Client: Which patch of the target does this nanobody cover? The target is a nuclear transport factor 2 family protein from Bacteroidota, and the sequence may be one domain of it.
Target sequence: MRTLNNIFLKTGFIFCALLFISCNETKKEDSVMAEQEIPMLEAASQEYADLAQKTLELLSEFDLETWKEYLADDVEWYWPDGNSETRHTIKGKEELIMWWKNWKETTGGQMSFTNNTFLPIKVNKASNYYKLVGTGVLAYTDLTISLQDKSTSVRQHIVFMFDENKKISHALLYYDRTGIIELTNVVIGETE
Starting nanobody: QVQLQESGGGLVQPGGSLRLSCIASGRTFIIYKVGWFRQVPGKERTFVSGIYWFGSDTYYVNSVKGRFTISRDRAKNTVYLQMNSLKPEDTAVYYCAASLFYGEFKYWGQGTQVTVSS

The two are predicted to dock like this:
């Protein structure tokens, strides 16, 4: 009785009469397997979802002076154009601000983000493409672009990644740009 | 609202090099993309190379990849086309063009002749 109790206490796991040795090996194998039990992806703090939501609100208000304070100095912003080697990319906070100022001055456009979902995540293992690890947010929005008296909407996915200072280090955008491009070309061609 | 002026064309032997410049003036902040186009007499203009005014991306047609390099200096309001390993088929009038956001190329220079001949 005392010897069987010691075996059960030592293993701390499921125990069967024929499995006493297996339970002990299971404990050691669990220790070895712990190195491989780290999931690729896990939930992160809600505070990051709140940061992502705030940055989209500031962008929709076109408050670029406040918005830029949520960005890393070396932020990378990936537009949905092209493929993994040809995507239009803006690197650097000041360059990204100038891009948005150019858009606003040229188009006079307005944007809004509705039907939003923010999923805060921790990425533990990099992909072959971006090599991004750390804390991020999977954002899903209806993006509406309004130019003059016309508008178009698209379902958008954004991957936000954050640096150690809780600044956005990367934004990877995915959406169909066809309607936005068509609308922009019509309006710019008319307002020359 | 935007004016463009090309320079740097000329006569060069096959295998030679030229550097084209495109100086922008006026409301240059509204420029979104700058492109180089070329035209052979009796044919339509064709795209050669392009660059975003803000951002790092560049584009080339296959026939010039590895030989031509587009670059930009916003402080000088200038876009460059470095043309190396020139071939007789590169002979054309080269135009600089600028577009507004997502728009077609709307502003055009007057062109500069490039002639590649022995």
């Amino acid at each position: 009785m005392r010897t069987l109790n010691n075996i059960f206490l030592k293993t701390g796991f499921i125990f069967c009469a024929l499995l006493f040795i297996s339970c002990n090996e299971t404990k050691k194998e669990d220790s070895v397997m712990a190195e491989q039990e780290i999931p690729m992806l896990e939930a992160a703090s809600q505070e990051y979802a709140d940061l992502a939501q705030k940055t989209l609100e500031l962008l929709s208000e076109f408050d670029l002076e406040t918005w830029k304070e949520y960005l890393a100095d070396d932020v990378e912003w990936y537009w949905p154009d092209g493929n993994s080697e040809t995507r239009h990319t803006i690197k650097g906070k000041e360059e990204l601000i100038m891009w948005w100022k150019n858009w606003k001055e040229t188009t006079g456009g307005q944007m809004s983000f509705t039907n939003n979902t923010f999923l805060p995540i921790k990425v533990n293992k990099a992909s072959n493409y971006y090599k991004l690890v750390g804390t991020g947010v999977l954002a899903y929005t209806d993006l509406t672009i309004s130019l003059q008296d016309k508008s178009t909407s698209v379902r958008q996915h954004i991957v936000f990644m954050f640096d150690e200072n809780k600044k956005i280090s990367h934004a990877l955008l995915y959406y169909d740009r066809t309607g936005i491009i068509e609308l922009t070309n019509v309006v710019i061609g008319e307002t020359e | 609202q935007v004016q463009l002026q090309e320079s740097g064309g000329g006569l060069v032997q096959p295998g030679g090099s030229l550097r084209l410049s495109c100086i922008a003036s006026g409301r240059t902040f509204i420029i979104y993309k700058v492109g180089w186009f070329r035209q052979v007499p009796g044919k339509e203009r064709t795209f050669v190379s392009g660059i975003y005014w803000f951002g790092s991306d560049t584009y080339y047609v296959n026939s010039v990849k590895g030989r031509f390099t587009i670059s930009r200096d916003r402080a000088k309001n200038t876009v460059y086309l470095q043309m190396n390993s020139l071939k007789p088929e590169d002979t054309a009038v080269y135009y600089c063009a600028a577009s507004l956001f997502y728009g077609e190329f709307k502003y055009w220079g007057q062109g500069t002749q490039v002639t590649v001949s022995s």

Consultant: A largely helical patch. The target's Glu95, Met98, Trp99, Asn102, Trp103 and Thr106 line one part of it, and Arg177, Ile181, Thr184, Asn185 and Ile188 another. Beside them run a loop with Thr86, Arg87 and His88 and a strand with Thr89 and Ile90. So it is greasy and aromatic, with a few charges. All three CDRs of the binder touch it. Binder numbers simply count along the chain, not by an antibody scheme. The structures are modelled, and every effect on binding comes from a computed interface score; nothing here is measured.

Client: Start with the binder's Ile30, in CDR1, which only grazes the target's Asn102 and Thr106. Tighter or looser predicted binding after Ile30Phe?

Consultant: Neither, really; the prediction puts the variant level with the start, which remains the running best. Phe30 rests against the target's Thr106 alone. The larger ring probably finds too little surface here to matter.

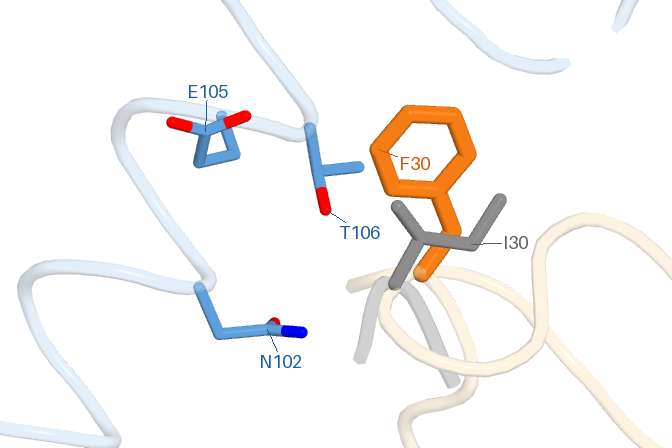
Ile30Phe near the target's Asn102, Glu105 and Thr106, with the old side chain gray, the new one orange and the target's residues blue. The close-ups each come from a single predicted structure, whose polar contacts are dashed; the description keeps to bonds found in a majority of the models.

Client: Gly55, in CDR2, makes a backbone hydrogen bond to the target's Glu95. By prediction, does Gly55Asp help or hurt?

Consultant: Hurts, according to the model, so Gly55 stays. Asp55 has no reliable placement, which leaves no new contacts to read. Glycine has no side chain, so any replacement adds bulk near Glu95, and this one likely adds repulsion between two acids.

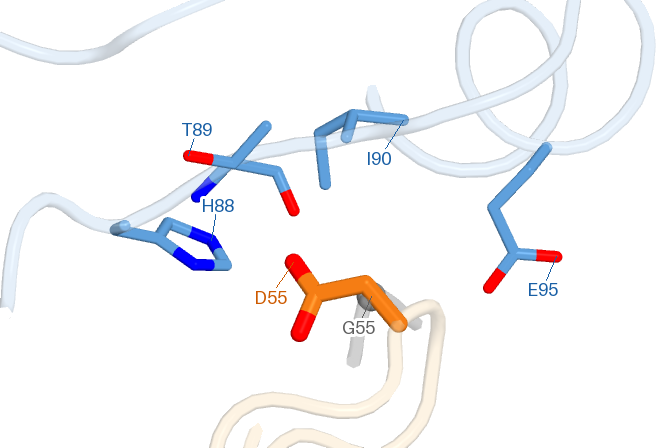
Gly55Asp laid onto the earlier design's pose, with the target's His88, Thr89, Ile90 and Glu95.

Client: Next to it, Phe54 lies against the target's Glu95, Met98, Trp99 and Asn102. I'm curious, and would appreciate your insight, about whether Phe54Thr is predicted to leave the target bound more firmly than the running best does.

Consultant: No, less firmly, the prediction says, and Phe54 is kept. The variant's pose is too uncertain to show what Thr54 touches. A small, partly polar side chain probably covers this greasy surface poorly.

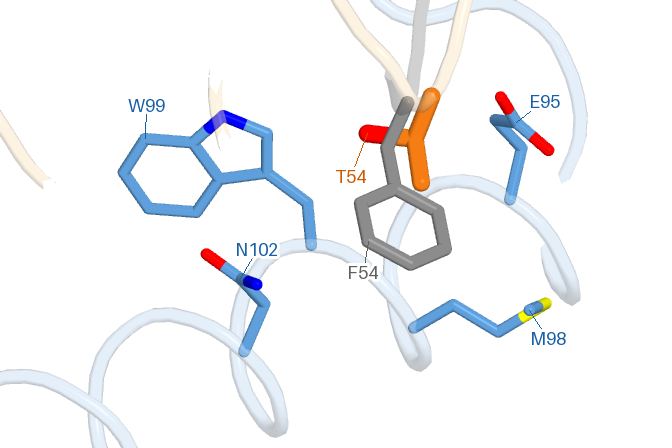
Phe54Thr laid onto the earlier design's pose, with the target's Glu95, Met98, Trp99 and Asn102.

Client: Now two mutations together, Thr28Asn and Asp57Gln. Thr28 has no steady contact. Asp57 hydrogen-bonds to the target's His88 and to the backbone of Thr89, and rests on His88. Tighter or looser binding, as modelled?

Consultant: Tighter, by prediction, and both mutations carry forward in the new running best. Asn28 now grazes the target's Thr106, Ile188 and Thr191. Gln57 hydrogen-bonds to the backbone of Arg87 and Thr89, while Tyr32 gains bonds to the target's Asp81 and Arg177. Gln57's longer, uncharged side chain may suit those backbone groups better, but the pair is never separated.

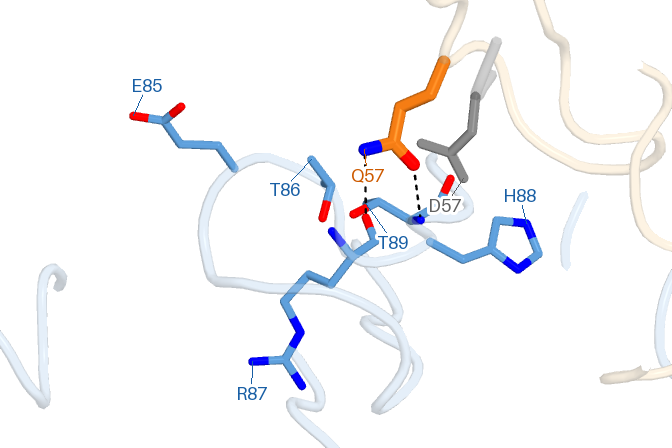
Asp57Gln beside the target's Glu85, Thr86, Arg87, His88 and Thr89.

Client: In CDR3, Tyr102 lies against the target's Trp79, Arg177, Ile180 and Ile181 and hydrogen-bonds to Tyr175. Does Tyr102Arg help or hurt in the prediction?

Consultant: Hurts, and by a large predicted margin; Tyr102 stays. The model offers no trustworthy position for Arg102. The variant gives up an aromatic ring and brings a positive charge towards the target's Arg177, both likely costs.

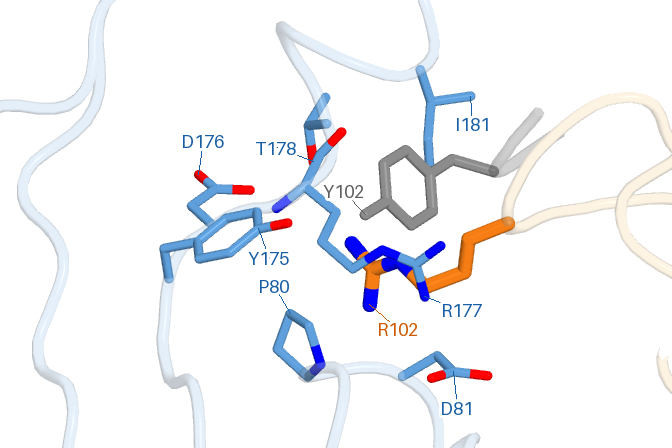
Tyr102Arg laid onto the earlier design's pose, with target residues including Tyr175, Arg177 and Ile181.

Client: Back in CDR1, Asn28Ser comes with Ile30Val. Asn28 grazes the target's Thr106, Ile188 and Thr191; Ile30 now touches Asn102, Trp103 and Thr106. Is this variant predicted to hold the target more firmly than the running best does?

Consultant: No, just as firmly, by prediction, so neither mutation is carried forward. Ser28 has no steady contact, and Val30 keeps only Thr106. Elsewhere, the binder's Phe29 gains a backbone hydrogen bond to the target's Asn102, while Tyr32 loses its bond to Arg177. Small gains and losses may simply cancel.

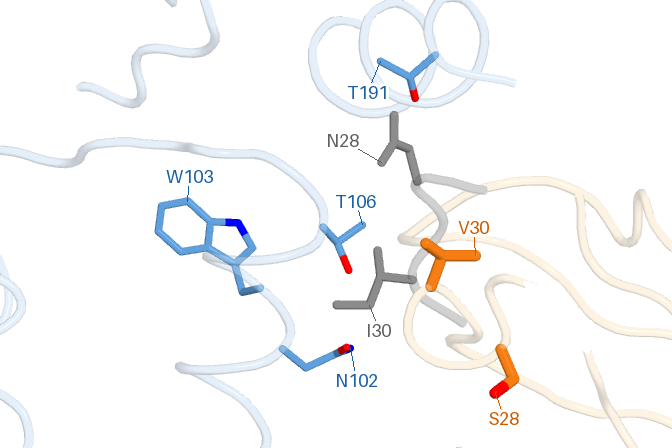
Ile30Val and Asn28Ser near the target's Asn102, Trp103, Thr106 and Thr191.

Client: Tyr59, in CDR2, touches the target's Thr86 and hydrogen-bonds to its backbone. Tighter or looser predicted binding after Tyr59Phe?

Consultant: Tighter, the model predicts, and Phe59 joins the running best. It keeps its contact with Thr86 but not the hydrogen bond, which the binder's Tyr52 now makes instead. The ring is probably worth more here than the hydroxyl.

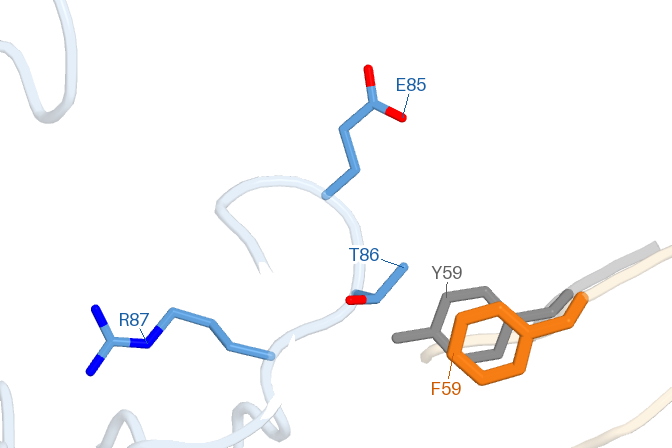
Tyr59Phe beside the target's Glu85, Thr86 and Arg87.

Client: Three at once: Ile30Leu, Gly55Ser and Phe59Leu. Ile30 rests on the target's Thr106 and Ile188, Gly55 holds Glu95 through its backbone, and Phe59 meets Thr86. Does the set help or hurt, by prediction?

Consultant: Hurts, with a large predicted loss, and none is kept. No dependable pose emerges, so the new contacts are unknown. An added side chain at 55 and a lost ring at 59 are plausible causes, but the variant can't tell them apart.

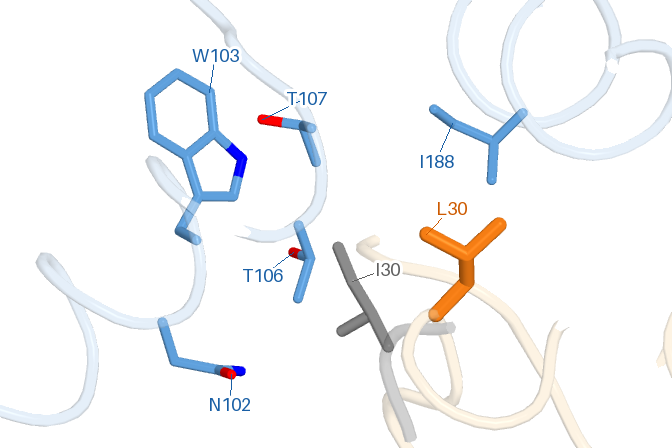
Ile30Leu near the target's Asn102, Trp103, Thr106, Thr107 and Ile188.

Client: Another CDR2 set: Ser56Glu, Gln57Ser and Phe59Tyr. Ser56 has no steady contact, Gln57 hydrogen-bonds to the backbone of the target's Arg87 and Thr89, and Phe59 meets Thr86. Would this variant be expected to bind more firmly than the running best?

Consultant: No, less firmly, in the prediction, and the running best stands. Glu56 only brushes the target's Thr89, and Ser57 has just light contact with Arg87, His88 and Thr89. Tyr59 regains the bond to Thr86's backbone as Tyr52 loses its own. Serine is probably too short to replace Gln57, though three mutations share the result.

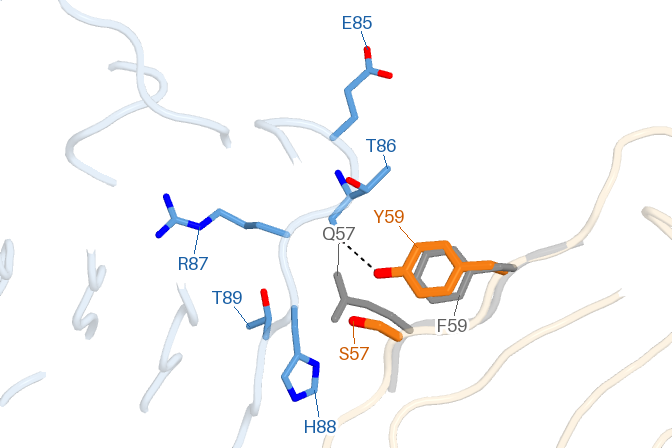
Gln57Ser and Phe59Tyr beside the target's Glu85, Thr86, Arg87, His88 and Thr89.

Client: Phe54 now makes a backbone hydrogen bond to the target's His88 and covers Ile90, Met98, Trp99 and Asn102. Tighter or looser, as predicted, after Phe54Leu?

Consultant: Looser, by a wide predicted margin, so Phe54 remains. The model can't settle Leu54's contacts. Leucine is greasy too, which suggests that the aromatic ring itself matters.

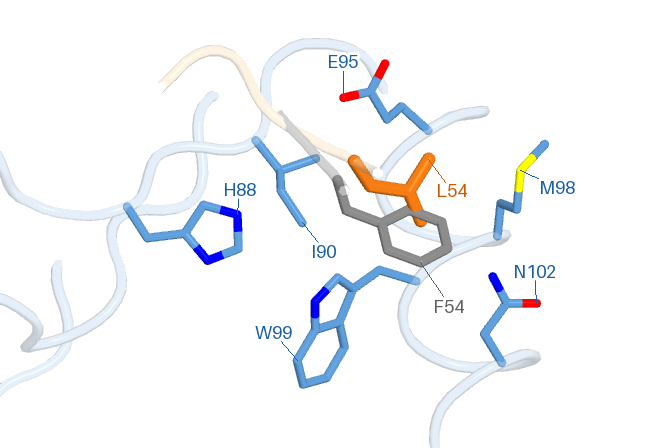
Phe54Leu with the target's His88, Ile90, Glu95, Met98, Trp99 and Asn102.

Client: Tyr32Lys, Gln57Arg and Phe59Asn arrive together. Tyr32 hydrogen-bonds to the target's Asp81 and rests on His88; Gln57 holds the backbone of Arg87 and Thr89; Phe59 meets Thr86. Does that help or hurt in the model?

Consultant: Hurts, and the predicted drop is large; all three are dropped. The variant has no reliable pose. It loses two aromatic rings and adds two positive charges near the target's Arg87, a likely poor trade, but no single mutation can be blamed.

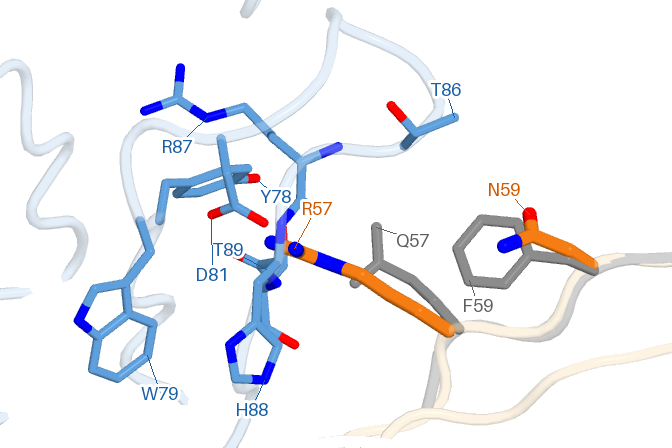
Gln57Arg and Phe59Asn laid onto the earlier design's pose, with target residues including Thr86, Arg87, His88 and Thr89.

Client: Gly55 still makes its backbone hydrogen bond to the target's Glu95, and a lysine would bring the opposite charge. Does Gly55Lys leave the target bound more firmly, by prediction, than the running best does?

Consultant: No, far less firmly, the prediction says, and glycine stays. Lys55 can't be placed with any confidence. Since Asp55 also loses, the trouble probably lies in having a side chain here at all, whatever its charge.

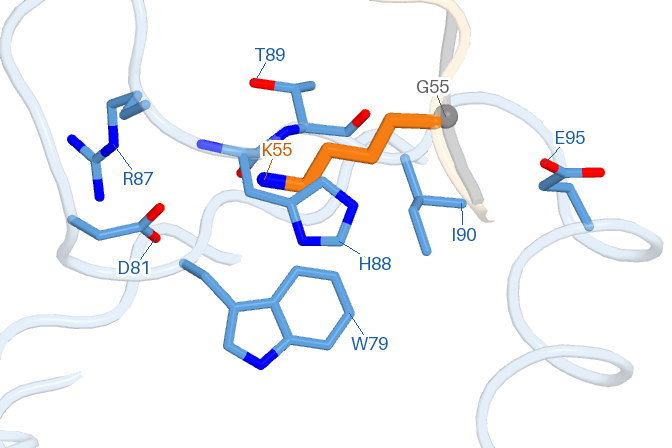
Gly55Lys laid onto the earlier design's pose, with target residues including His88, Ile90 and Glu95.

Client: Take Ile30Phe again, now on the changed background, where Ile30 rests on the target's Thr106 and Ile188. Tighter or looser predicted binding?

Consultant: Tighter this time, by prediction, and Phe30 is carried forward. It now spreads over the target's Trp99, Trp103, Thr106 and Thr107, and Tyr32 gains a hydrogen bond to His88. In the start the same ring met only Thr106, so its value seems to depend on reaching the tryptophans.

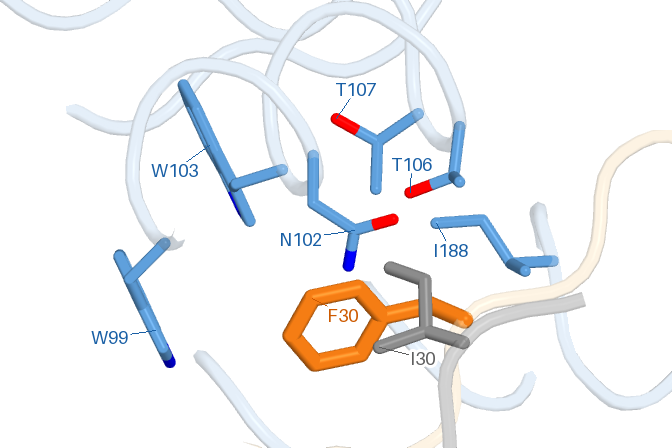
Ile30Phe among the target's Trp99, Asn102, Trp103, Thr106, Thr107 and Ile188.

Client: Phe30Tyr, Phe54Trp and Ser56Arg come next. Phe30 has the contacts you just gave, Phe54 covers Ile90, Met98, Trp99 and Asn102, and Ser56 brushes Thr89, all on the target. Does the set help or hurt, by prediction?

Consultant: Hurts, in the model, so all three are left out. Tyr30 hydrogen-bonds to the target's Trp99 but loses Thr107. Trp54 keeps Phe54's contacts and adds Glu95, Arg56 has no steady contact, and Tyr32 loses His88. The added hydroxyl may sit poorly among greasy neighbors, but the contacts don't settle which mutation costs most.

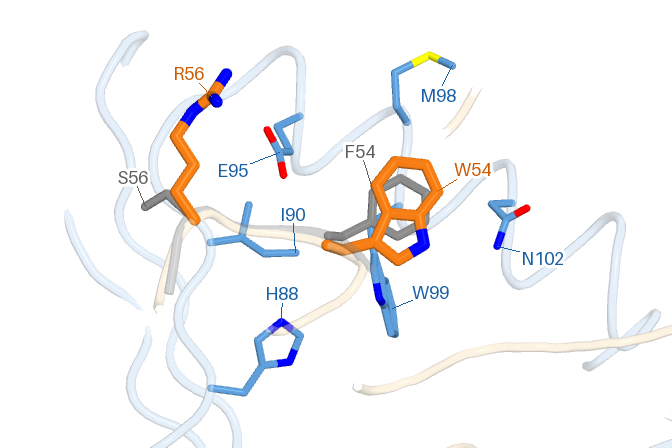
Phe54Trp and Ser56Arg with the target's His88, Ile90, Glu95, Met98, Trp99 and Asn102.

Client: What about Gln57Glu with Tyr107His? Gln57 bonds to the backbone of the target's Arg87 and Thr89 and rests on His88. Tyr107, in CDR3, touches Gly189 and bonds to its backbone. Is the target predicted to be held more firmly than by the running best?

Consultant: No, less firmly, by prediction; neither is kept. Glu57 hydrogen-bonds to the target's His88 and the backbone of Thr89 but gives up Arg87, and His107 finds no steady contact. The lost contacts on both sides probably contribute, in unknown shares.

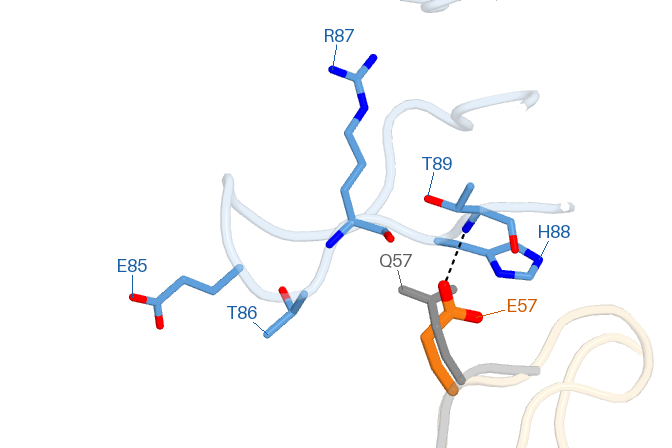
Gln57Glu beside the target's Glu85, Thr86, Arg87, His88 and Thr89.

Client: Tyr32 hydrogen-bonds to the target's Asp81 and His88 and rests on His88. Tighter or looser, in the prediction, after Tyr32Leu?

Consultant: Neither, really; the two are predicted to be about equal, and Tyr32 stays in the running best. Leu32 merely grazes Asp81 and His88. The contacts don't explain why losing two hydrogen bonds costs so little.

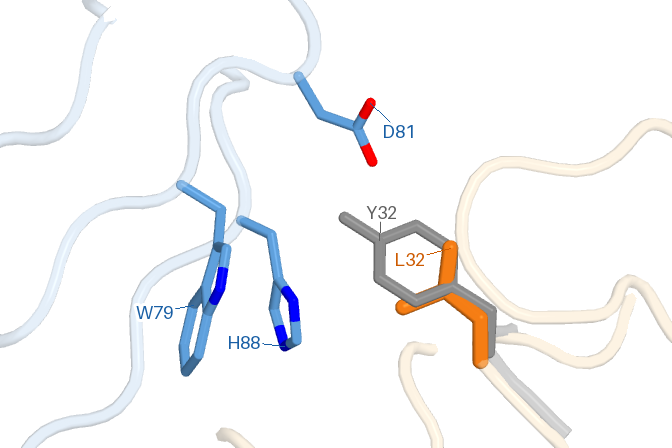
Tyr32Leu near the target's Trp79, Asp81 and His88.

Client: Phe29Leu, Phe101Gly and Lys106Asn are made together. Phe29 brushes the target's Thr106, Phe101 lies against Trp99, Ile180 and Thr184, and Lys106 brushes Asn185. Does this help or hurt, as modelled?

Consultant: Helps, by prediction, and all three carry forward. Leu29 and Asn106 keep the same light contacts, while Gly101 only skims the target's Thr184, Asn185 and Ile188. The binder's Tyr102 now reaches Trp99 and Thr184. Removing the bulky Phe101 may make room for it, though the three mutations aren't separated.

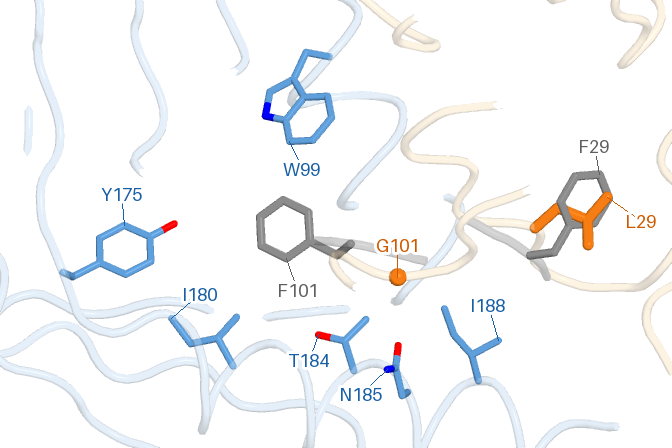
Phe101Gly and Phe29Leu with the target's Trp99, Tyr175, Ile180, Thr184, Asn185 and Ile188.

Client: Then Tyr32Val, Gly55Asn and Tyr102Asp. Tyr32 bonds to the target's Asp81 and His88 and also touches Trp99. Gly55 holds Glu95 by its backbone. Tyr102 rests on Trp99, Ile180 and Thr184, with a backbone bond to Arg177. Is this predicted to bind more firmly than the running best?

Consultant: No, far less firmly, in the prediction, and none is adopted. The pose is unreliable, so new contacts can't be read. Losing the ring at 102 and adding a side chain at 55 are the likelier costs, since Tyr32Leu was tolerated, but the variant doesn't prove it.

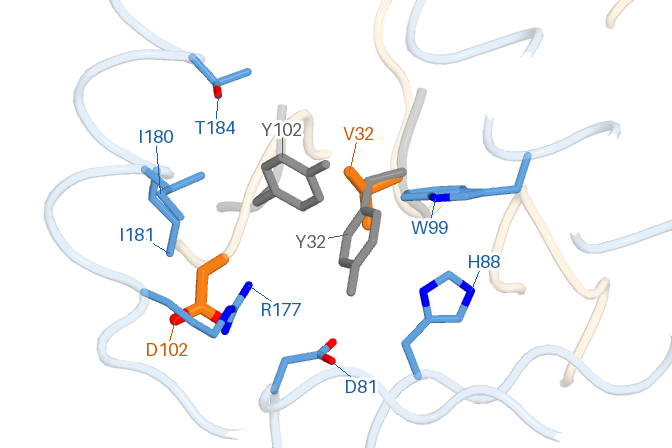
Tyr102Asp and Tyr32Val laid onto the earlier design's pose, with target residues including Asp81, His88, Trp99 and Arg177.

Client: Which design is best overall, then?

Consultant: The one that gained Phe29Leu, Phe101Gly and Lys106Asn, on top of Thr28Asn, Ile30Phe, Asp57Gln and Tyr59Phe. It is predicted to bind far better than the start, with a confident modelled interface.
Final design: QVQLQESGGGLVQPGGSLRLSCIASGRNLFIYKVGWFRQVPGKERTFVSGIYWFGSQTFYVNSVKGRFTISRDRAKNTVYLQMNSLKPEDTAVYYCAASLGYGEFNYWGQGTQVTVSS

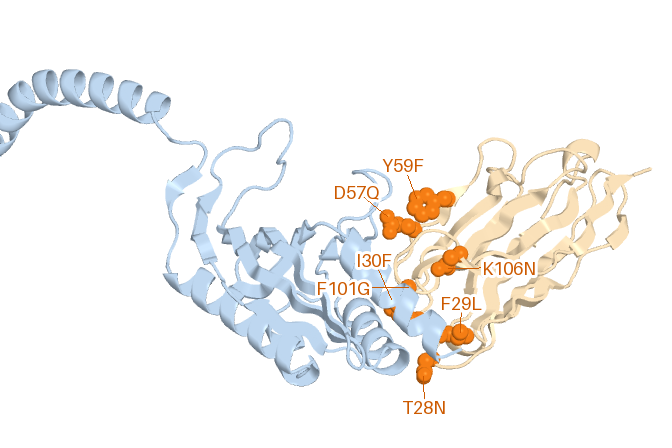
The whole final complex, target pale blue and binder pale orange, with the side chains that differ from the start as orange spheres.

Client: So what does this target want from a binder?

Consultant: The predictions favor aromatic rings over its greasy helical surface. Phe54 is the clearest case: threonine and leucine both lose, and tryptophan does not help in the one set that includes it. Phe30 pays off once it reaches the target's Trp99 and Trp103. At 102 the predictions favor tyrosine; arginine alone is very costly, and aspartate appears only in a losing set. Position 59 favors phenylalanine against Thr86.

Position 55 should stay glycine, with its backbone facing Glu95: aspartate and lysine each lose alone, and serine and asparagine sit in losing sets. Position 57 seems to want a neutral side chain long enough to reach the backbone of Arg87 and Thr89, as glutamine does, though every test there came with other mutations. Two framework arginines of the binder, Arg72 and Arg74, form modelled salt bridges with Glu95 and are worth keeping, though neither was varied.

Position 32 looks more forgiving, since leucine matches tyrosine. Glycine at 101 may help by freeing Tyr102, but that rests on a combined change. What to avoid, on these predictions, is any side chain at 55, loss of the ring at 54, and charge at 102.